Client: The target is the Enhancer of yellow 2 transcription factor from Anopheles, perhaps only one domain of it: MYSKSTDQITLLHGDRVRLKHLLRTRLVECGWTEQVKLLGRKAIIDGGETNVDNIIQKITPEARGLIPDLVKKELLEKIRLILQEQQRRDILKRKDELKKKDEHRKKEDFMKKDTK
The starting binder is a 70-residue minibinder: MNKVKKELKTILKDIIGPELLLKIAEENPNDGDVKKVIKKYEKEDSKDAREDYKEAKKEVNKIIKERKKQ

Predicted starting complex, target first:
Amino acid sequence: MYSKSTDQITLLHGDRVRLKHLLRTRLVECGWTEQVKLLGRKAIIDGGETNVDNIIQKITPEARGLIPDLVKKELLEKIRLILQEQQRRDILKRKDELKKKDEHRKKEDFMKKDTK
Amino acid sequence: MNKVKKELKTILKDIIGPELLLKIAEENPNDGDVKKVIKKYEKEDSKDAREDYKEAKKEVNKIIKERKKQ
Repeated sequence: MYSKSTDQITLLHGDRVRLKHLLRTRLVECGWTEQVKLLGRKAIIDGGETNVDNIIQKITPEARGLIPDLVKKELLEKIRLILQEQQRRDILKRKDELKKKDEHRKKEDFMKKDTK
Repeated sequence: MNKVKKELKTILKDIIGPELLLKIAEENPNDGDVKKVIKKYEKEDSKDAREDYKEAKKEVNKIIKERKKQ
């Protein structure tokens, strides 16, 4: 049960947006966006490629390889921490909801008993 | 591959694809070909990838508009 709950947790949309923004920032800082621009130019001018889809498929693995390991490691750690906190909050939320339902049931039972 | 590595792989893919398309649009004057590829990738089955390609589409449209001015 617990293993399935952990495997089913995914990043929230807001966290994905923030992580993507962080990644874009790091890629600009390390010069990746300029390197990718040069890869595209080389494929078009030197390689003679005219089909945009073919150009993307050709340069994607090279662009992926240009991402520094340090950037990947930073993102991995942030993802790990976000998912851990998300799991912790889900567990606490479930406990709080069950506690409120139990208190509500006890209150209803008490009021039925109290009404003569 | 654990869930954390899978999420990283998805995030990397979602950034690389649209960014490559944007850089190609800056270099390629054939606006029709770029628009066709954007439409292809915008219809990706992944909700997250679709959103990224929508943003790339906006930037490509800005590039095309600027070309028509100059």
Where does it sit, and how is binding judged?

Consultant: Both the complexes and the verdicts on binding are computed from modelled structures, not measured. The site on the target is mostly helical. It mixes greasy residues (L19, L23, W32, V36, V52, I56, I59, L75, I79) with basic ones (R16, K20, R24, K37, R41) and an acidic D53. The binder's helix 1 supplies most of the contacts. Helix 2 reaches target V52 and D53, and helix 3 offers acids to target R16 and K20.

Client: Start with I11Y + D48W + E51Y. What happens?

Consultant: This variant is predicted to diminish binding strongly, so the parent stays as it was. In the parent, I11 on helix 1 packs against target L19 and I79. On helix 3, D48 forms a salt bridge with target R16, and E51 just grazes target H13. The variant's model never settles on a convincing placement, so its new contacts can't be read. Tyrosine's bulkier, more polar side chain may suit the greasy spot at 11 poorly.

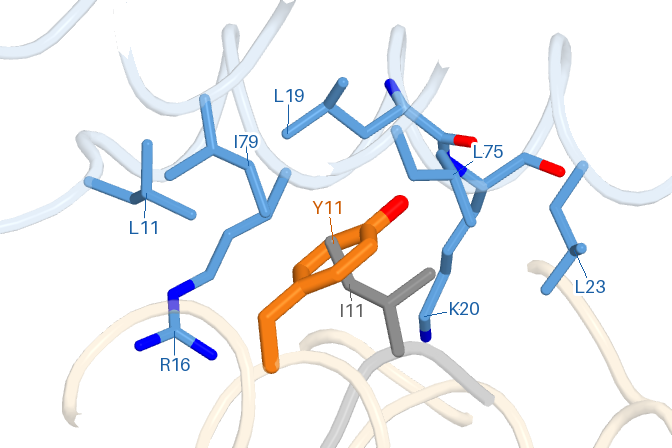
Close-up of I11Y, with the old side chain in gray, the new one in orange and target residues including L19, L23 and I79 in blue. In every panel, a dashed line is a polar contact in that particular model; the discussion ignores those that don't recur across predictions.

Client: And E7P + K40Q + E51K?

Consultant: Binding is predicted to be far worse, and the parent stands. The side chain of E7, on helix 1, hydrogen-bonds to the backbone of target L11, pairs with target R16 and packs on L11 and I79. K40 on helix 2 has a salt bridge to target D53, which a neutral glutamine can't keep. E51 only brushes H13. Again no reliable docking emerges. Proline tends to break helices, which is a likely part of the trouble.

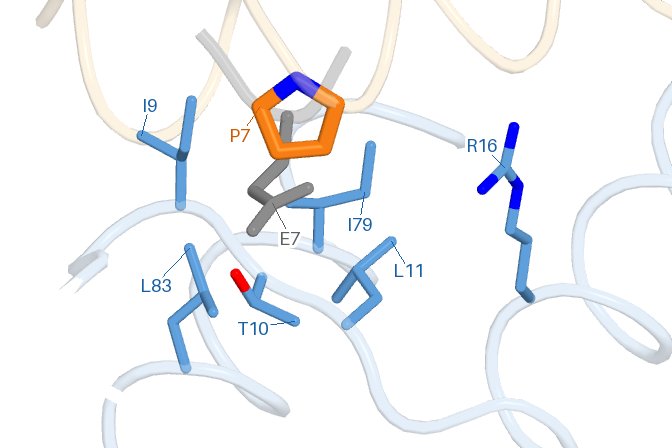
Close-up of E7P beside target L11, R16 and I79.

Client: Next, T10Y + I11N + D48K.

Consultant: Predicted to bind much worse, so nothing carries over. T10 lies on helix 1 at the edge of target R16, I11 packs on target L19 and I79, and D48 pairs with R16. The model gives no trustworthy pose for the replacements. Asparagine is polar where isoleucine met greasy residues, a plausible cause, though the other two edits could share the blame.

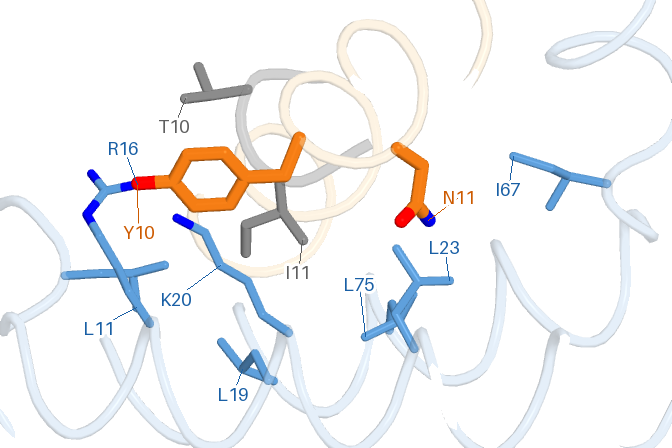
Close-up of I11N and T10Y, with the variant laid onto the earlier design's pose, near target R16, L19 and L23.

Client: What about D14P + E19M + L20A, all on helix 1?

Consultant: A large predicted loss of binding, and the parent holds. D14 makes a salt bridge with target K20, E19 lies against target W32, and L20 packs on target V36, I59, T60 and A63. Alanine offers much less surface than leucine there. With the binder's position on the target now uncertain, the edits can't be separated, but a proline within the main binding helix is a reasonable suspect.

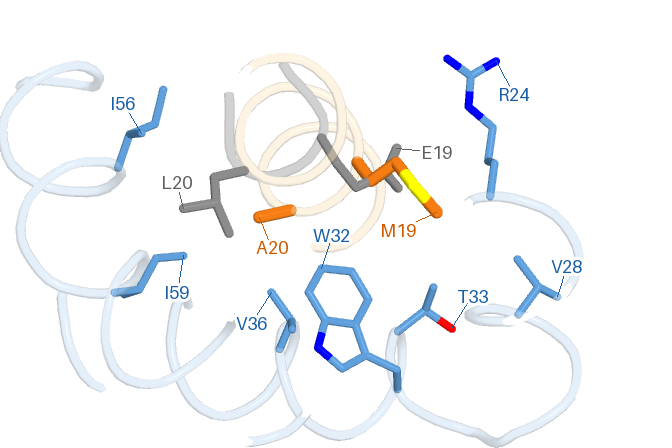
Close-up of L20A and E19M near target W32, V36 and I59.

Client: D14G + L21Q + E27D is a gentler-looking set on the same helix. How does it fare?

Consultant: It too is predicted to diminish binding greatly, leaving the parent in place. Besides D14's bridge to target K20, the parent has L21 packed on target I56 and E27 paired with target R41. The variant yields no dependable arrangement at the interface. Glycine has no side chain to answer K20's charge, which probably hurts; the shares of L21Q and E27D remain unknown.

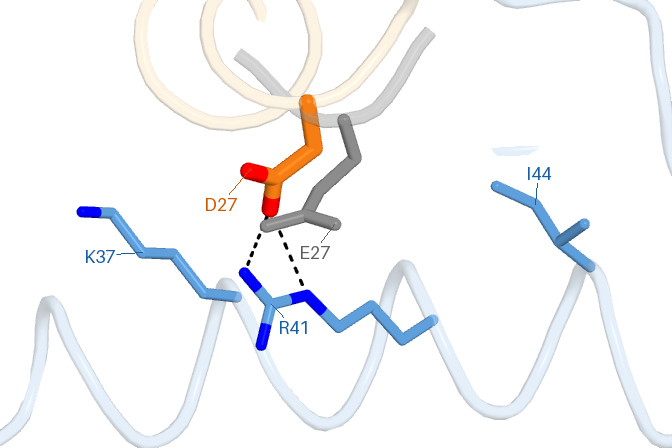
Close-up of E27D beside target K37, R41 and I44.

Client: Then I15M + V34P + D52Q, one edit per helix.

Consultant: Much worse predicted binding, so the parent is kept. I15 on helix 1 packs on target K20 and L23. V34 on helix 2 is only at the fringe of target V52, while D52 on helix 3 pairs with K20, a charge that glutamine lacks. No placement of the variant is well supported. Proline inside helix 2 may be disruptive even though V34 itself contributes little contact.

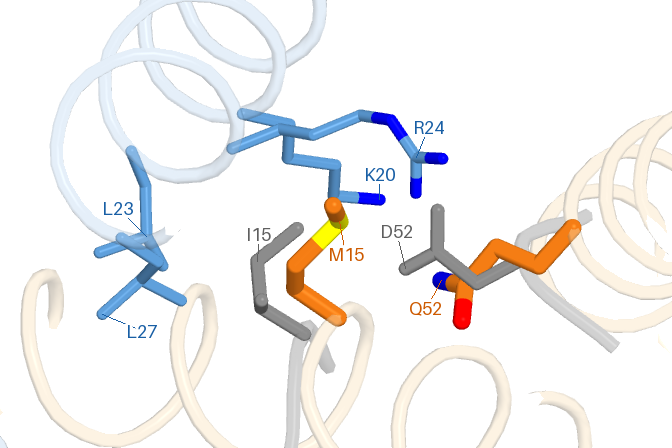
Close-up of I15M and D52Q around target K20, L23 and R24.

Client: Now K3R + I15V + K23Q, again on helix 1.

Consultant: This variant is predicted to bind better, and all three edits join the parent. K3 packed only on target T10; R3 packs on target T6, D7 and I9, and its side chain hydrogen-bonds to the backbone of D7 and I9. V15 keeps target K20 and L23 and adds R24. Q23 holds on to target V36 and K37. Arginine's greater capacity for hydrogen bonds probably helps, but the three edits were not tested apart.

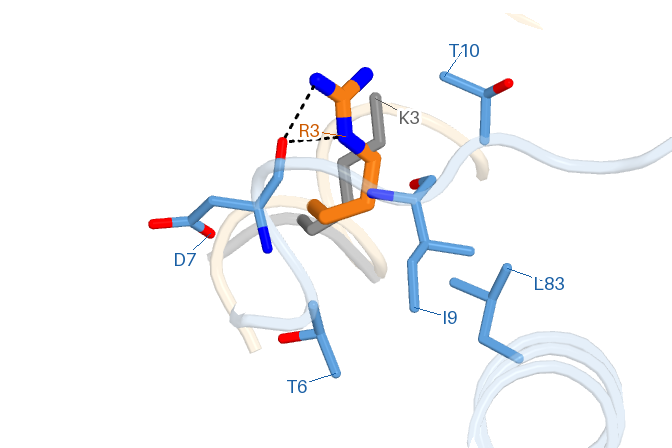
Close-up of K3R reaching target T6, D7 and I9.

Client: With R3 in the parent, what does R3E + I24V + V34G do?

Consultant: It is predicted to diminish binding sharply, so R3, I24 and V34 remain. E3 loses both hydrogen bonds and merely skirts target D7 and I9. V24 still packs on target V52 and I55 but gives up I56, and G34 touches nothing. E7 gains packing on target T10, which doesn't compensate. An acid near D7 likely suffers from like charge.

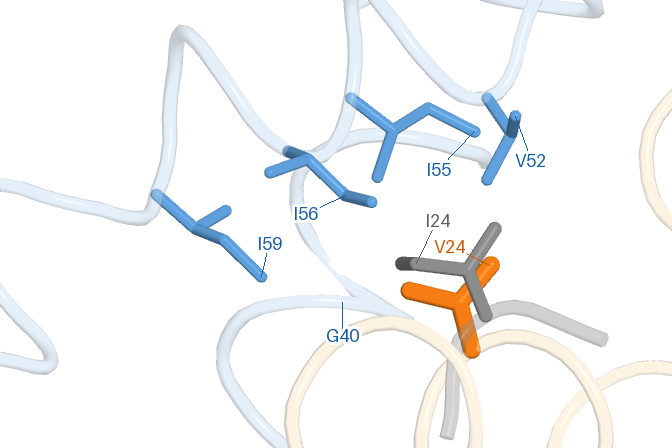
Close-up of I24V near target V52, I55 and I56.

Client: E7A + L20W + E27R?

Consultant: Predicted to bind worse, though not drastically; the parent is unchanged. The whole pose shifts. A7 keeps its packing on target L11 and I79 but loses the hydrogen bond and the R16 bridge. W20 leaves target V36, I59, T60 and A63 for R24, L27, W32 and T33. R27 drops E27's bridge to target R41 and barely meets T50 and V52. Swapping an acid for a base near R41 is a likely cost, but it can't be singled out.

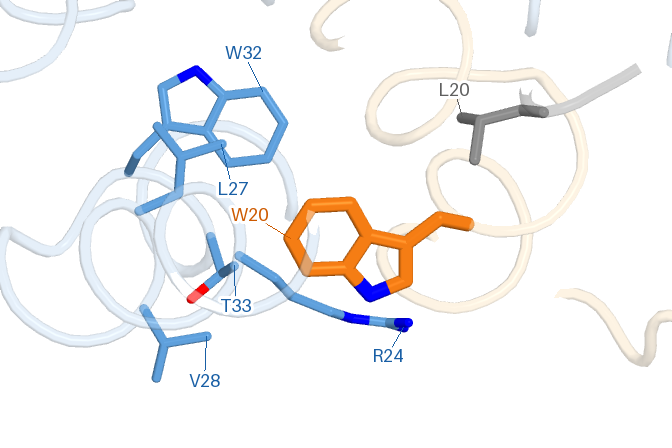
Close-up of L20W, with the old binder laid onto the new pose, near target R24, L27 and W32.

Client: How about bulk: V4Y + V15W + Q23Y?

Consultant: Far worse predicted binding, and the parent survives intact. On helix 1, V4 packs on target L76, I79 and R80, V15 on K20, L23 and R24, and Q23 on V36 and K37. With three rings in their place, the model can't position the binder with any assurance. Crowding is the simplest inference, since each new side chain is much larger than the old.

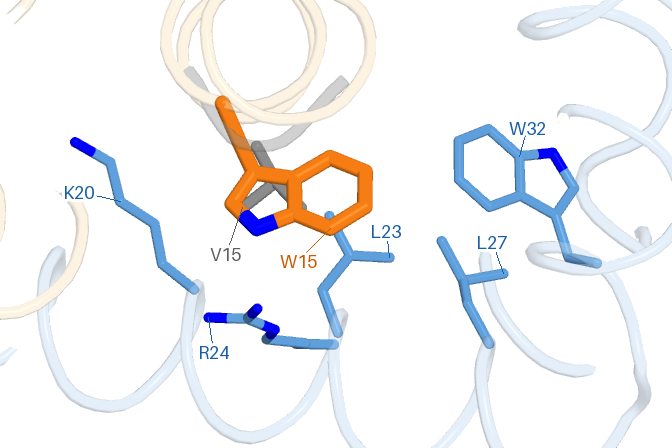
Close-up of V15W among target K20, L23 and R24.

Client: And the subtler E7D + L12F + I16M?

Consultant: Still a large predicted drop, so none of these edits is adopted. E7 carries its bond to the L11 backbone and its R16 bridge, L12 packs on target L23, and I16 packs on target W32, R64 and I67. How the variant would engage the target is unclear. Aspartate has the same charge as glutamate but is shorter, so it may not reach R16; the changes at 12 and 16 could matter as well.

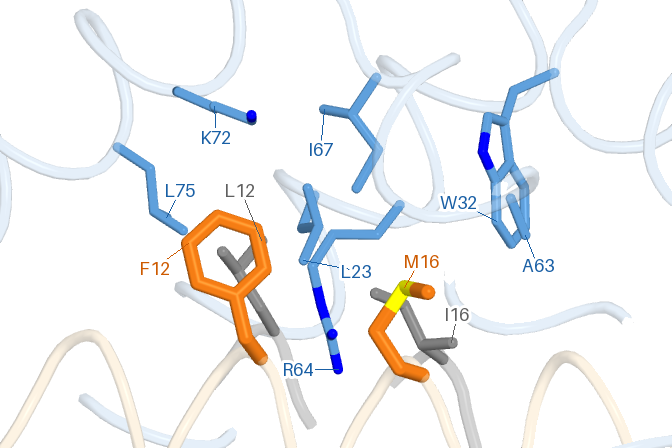
Close-up of I16M and L12F near target L23, W32 and I67.

Client: Try R3K + V15Q + D48E.

Consultant: It is predicted to bind worse, by a moderate margin, and the parent remains. K3 falls back to packing on target T10 alone. Q15 keeps target K20 and L23 but loses R24. E48 still lies on target R16, yet without the salt bridge. E19 gains a bridge to target R24, while I11 and D14 lose packing on K20. The lost hydrogen bonds at position 3 probably count, though all three positions changed together.

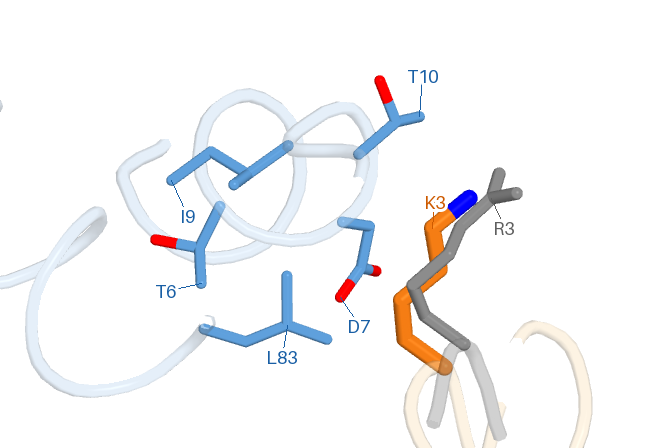
Close-up of R3K near target D7, I9 and T10.

Client: V4S + V15F + L20F?

Consultant: Predicted binding falls steeply, and the parent stays. V4 loses its greasy side chain beside target L76 and I79, while phenylalanine replaces V15 next to L23 and L20 next to V36, I59 and A63. The variant's docking is too uncertain to interpret. Small, polar serine is probably a poor match for L76 and I79, but the phenylalanines may be equally at fault.

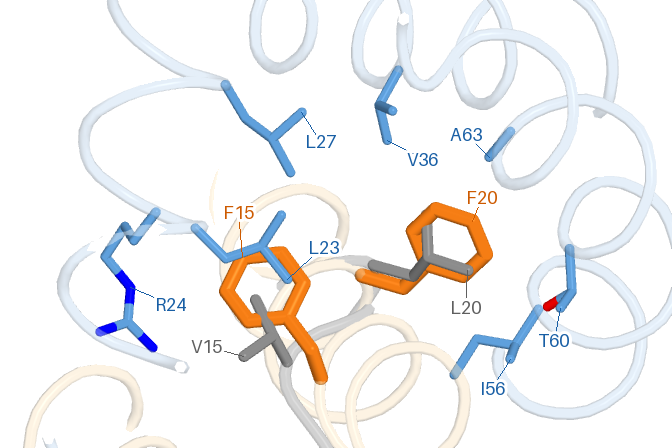
Close-up of L20F and V15F near target L23, V36 and A63.

Client: Helices 2 and 3 next: K40I + Y41I + D52E.

Consultant: A strong predicted decline, so the parent is retained. K40 has a salt bridge and Y41 a hydrogen bond to target D53, and D52 pairs with target K20 and R24. The variant's interface can't be modelled convincingly. Isoleucine can't form either polar link to D53, a likely weakness; D52E at least preserves charge, so its effect is harder to guess.

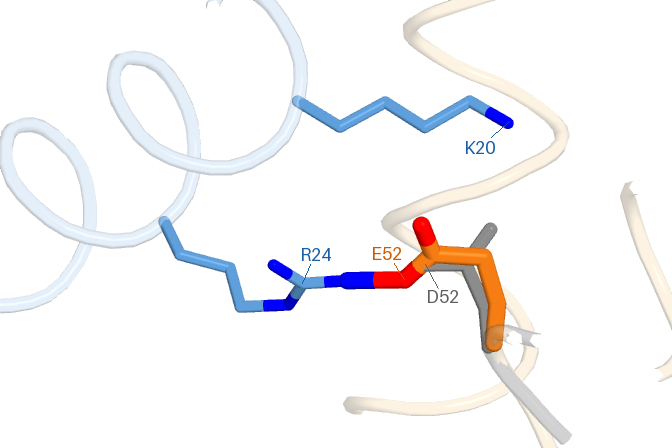
Close-up of D52E facing target K20 and R24.

Client: E7D + I11V + A49V?

Consultant: Binding is predicted to be much worse, although this time the pose is readable; the parent is untouched. D7 keeps its packing on target L11 and I79 but loses the backbone hydrogen bond and the R16 bridge. V11 keeps target L19 and K20 but drops I79. Position 49 on helix 3 touches nothing before or after. Aspartate's shorter reach is a fair explanation for the losses at 7.

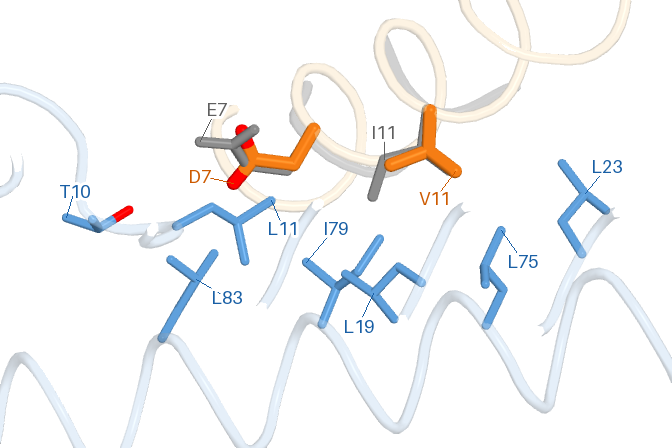
Close-up of I11V and E7D near target L11, L19 and I79.

Client: What of L8K + V37K + D48S?

Consultant: This set is predicted to boost binding, and it becomes part of the parent. K8 on helix 1 still packs on target L75 and L76 but loses I79. K37 on helix 2 gives up target V52 and D53, and S48 gives up R16 entirely. Meanwhile I11 and L12 gain packing on L75, and L20 gains W32. The contacts don't clearly explain the improvement.

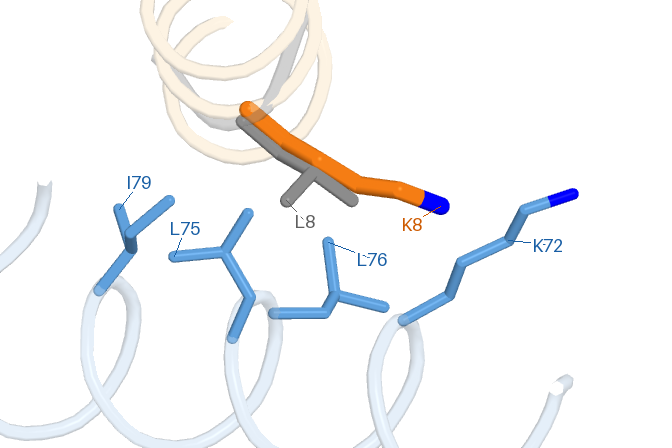
Close-up of L8K beside target L75, L76 and I79.

Client: On that parent, R3E + T10K + L20I?

Consultant: Predicted to bind far worse, so the parent keeps its place. E3 loses its hydrogen bond to the D7 backbone and only skims target I9 and L83. K10 sets a positive charge close to target R16, a likely penalty. I20 retains leucine's contacts and adds T60. On helix 3, V60 and I64 lose target V52, and K68 loses I44.

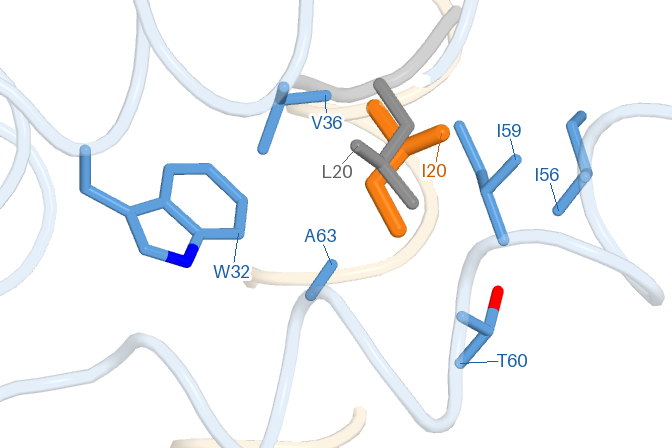
Close-up of L20I among target W32, V36, I59 and A63.

Client: And R3E + G17M + V34L?

Consultant: Another heavy predicted loss, with no edit kept. E3 again forfeits the D7 backbone bond. M17 on helix 1 gains packing on target I56, where G17 hardly reached, and L34 stays clear of the target just as V34 did. Elsewhere L21 loses V52 and E42 loses R24. Added grease at 17 doesn't rescue the variant; acid near D7 again looks unfavorable.

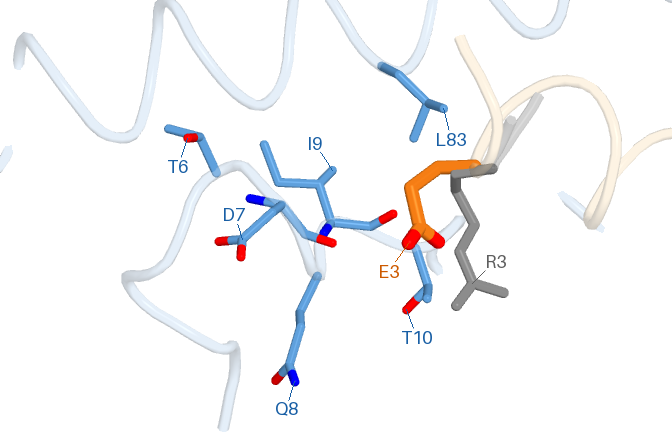
Close-up of R3E near target D7, I9 and T10.

Client: D33K + A56L + K68E?

Consultant: It is predicted to diminish binding severely, and the parent stands. Positions 33 and 56 touch no target residue in either version. K68, on helix 3, packs on target I44 and T50, and its side chain hydrogen-bonds to the backbone of I44 and G47. E68 keeps only T50. Losing those bonds is a plausible cause, while K57 also loses its packing on D53.

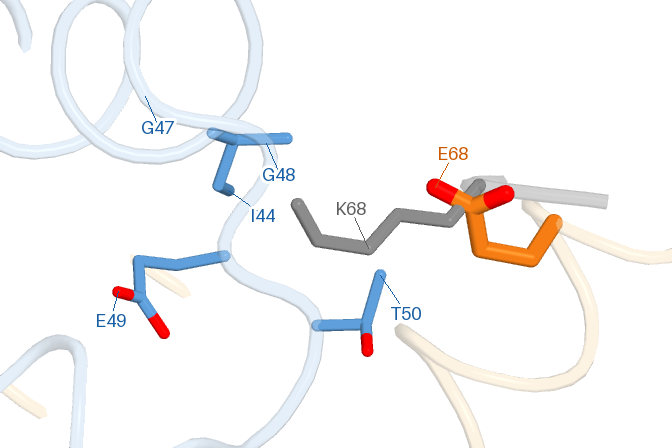
Close-up of K68E near target I44, G47 and T50.

Client: Which design leads overall?

Consultant: The parent from L8K + V37K + D48S, which also carries K3R + I15V + K23Q. It is predicted to bind far better than the start: MNRVKKEKKTILKDVIGPELLLQIAEENPNDGDVKKKIKKYEKEDSKSAREDYKEAKKEVNKIIKERKKQ

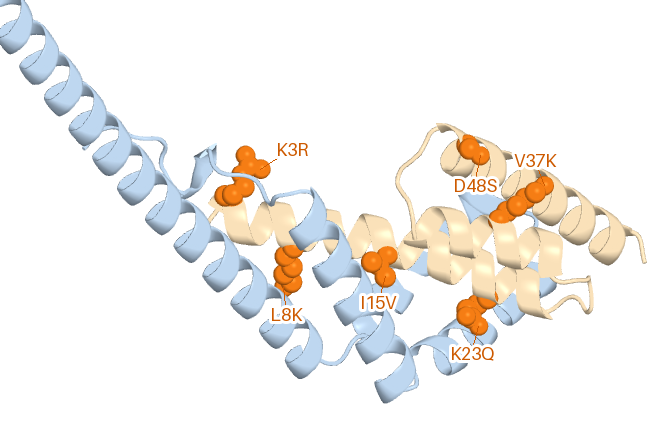
The whole final complex, with the target in pale blue, the binder in pale orange and the side chains that differ from the start as orange spheres.

Client: So what does this target want from a binder?

Consultant: The predictions favor a helix 1 with greasy, mid-sized side chains facing the target's greasy residues: V4, I11, L12, V15, I16, L20 and L21. At 20, alanine, tryptophan, phenylalanine and isoleucine all sit in losing variants; at 15, so do methionine, glutamine and the large aromatics.

Around that core, they favor acids facing the target's bases: E7 for R16, D14 for K20, E27 for R41. Length seems to matter at 7, where aspartate appears only in losing sets. Position 3 favors arginine; lysine fares worse, and glutamate appears in three strongly losing variants. On helix 3, K68 looks worth keeping for I44 and G47.

Not every contact is precious: lysine at 8 and 37 and serine at 48 are all compatible with the best prediction. What to avoid is proline within the helices, bulky rings on helix 1, acid near D7 and added positive charge near R16. Since edits always came in threes, these are leanings, not isolated effects, and whether any design truly binds is unknown.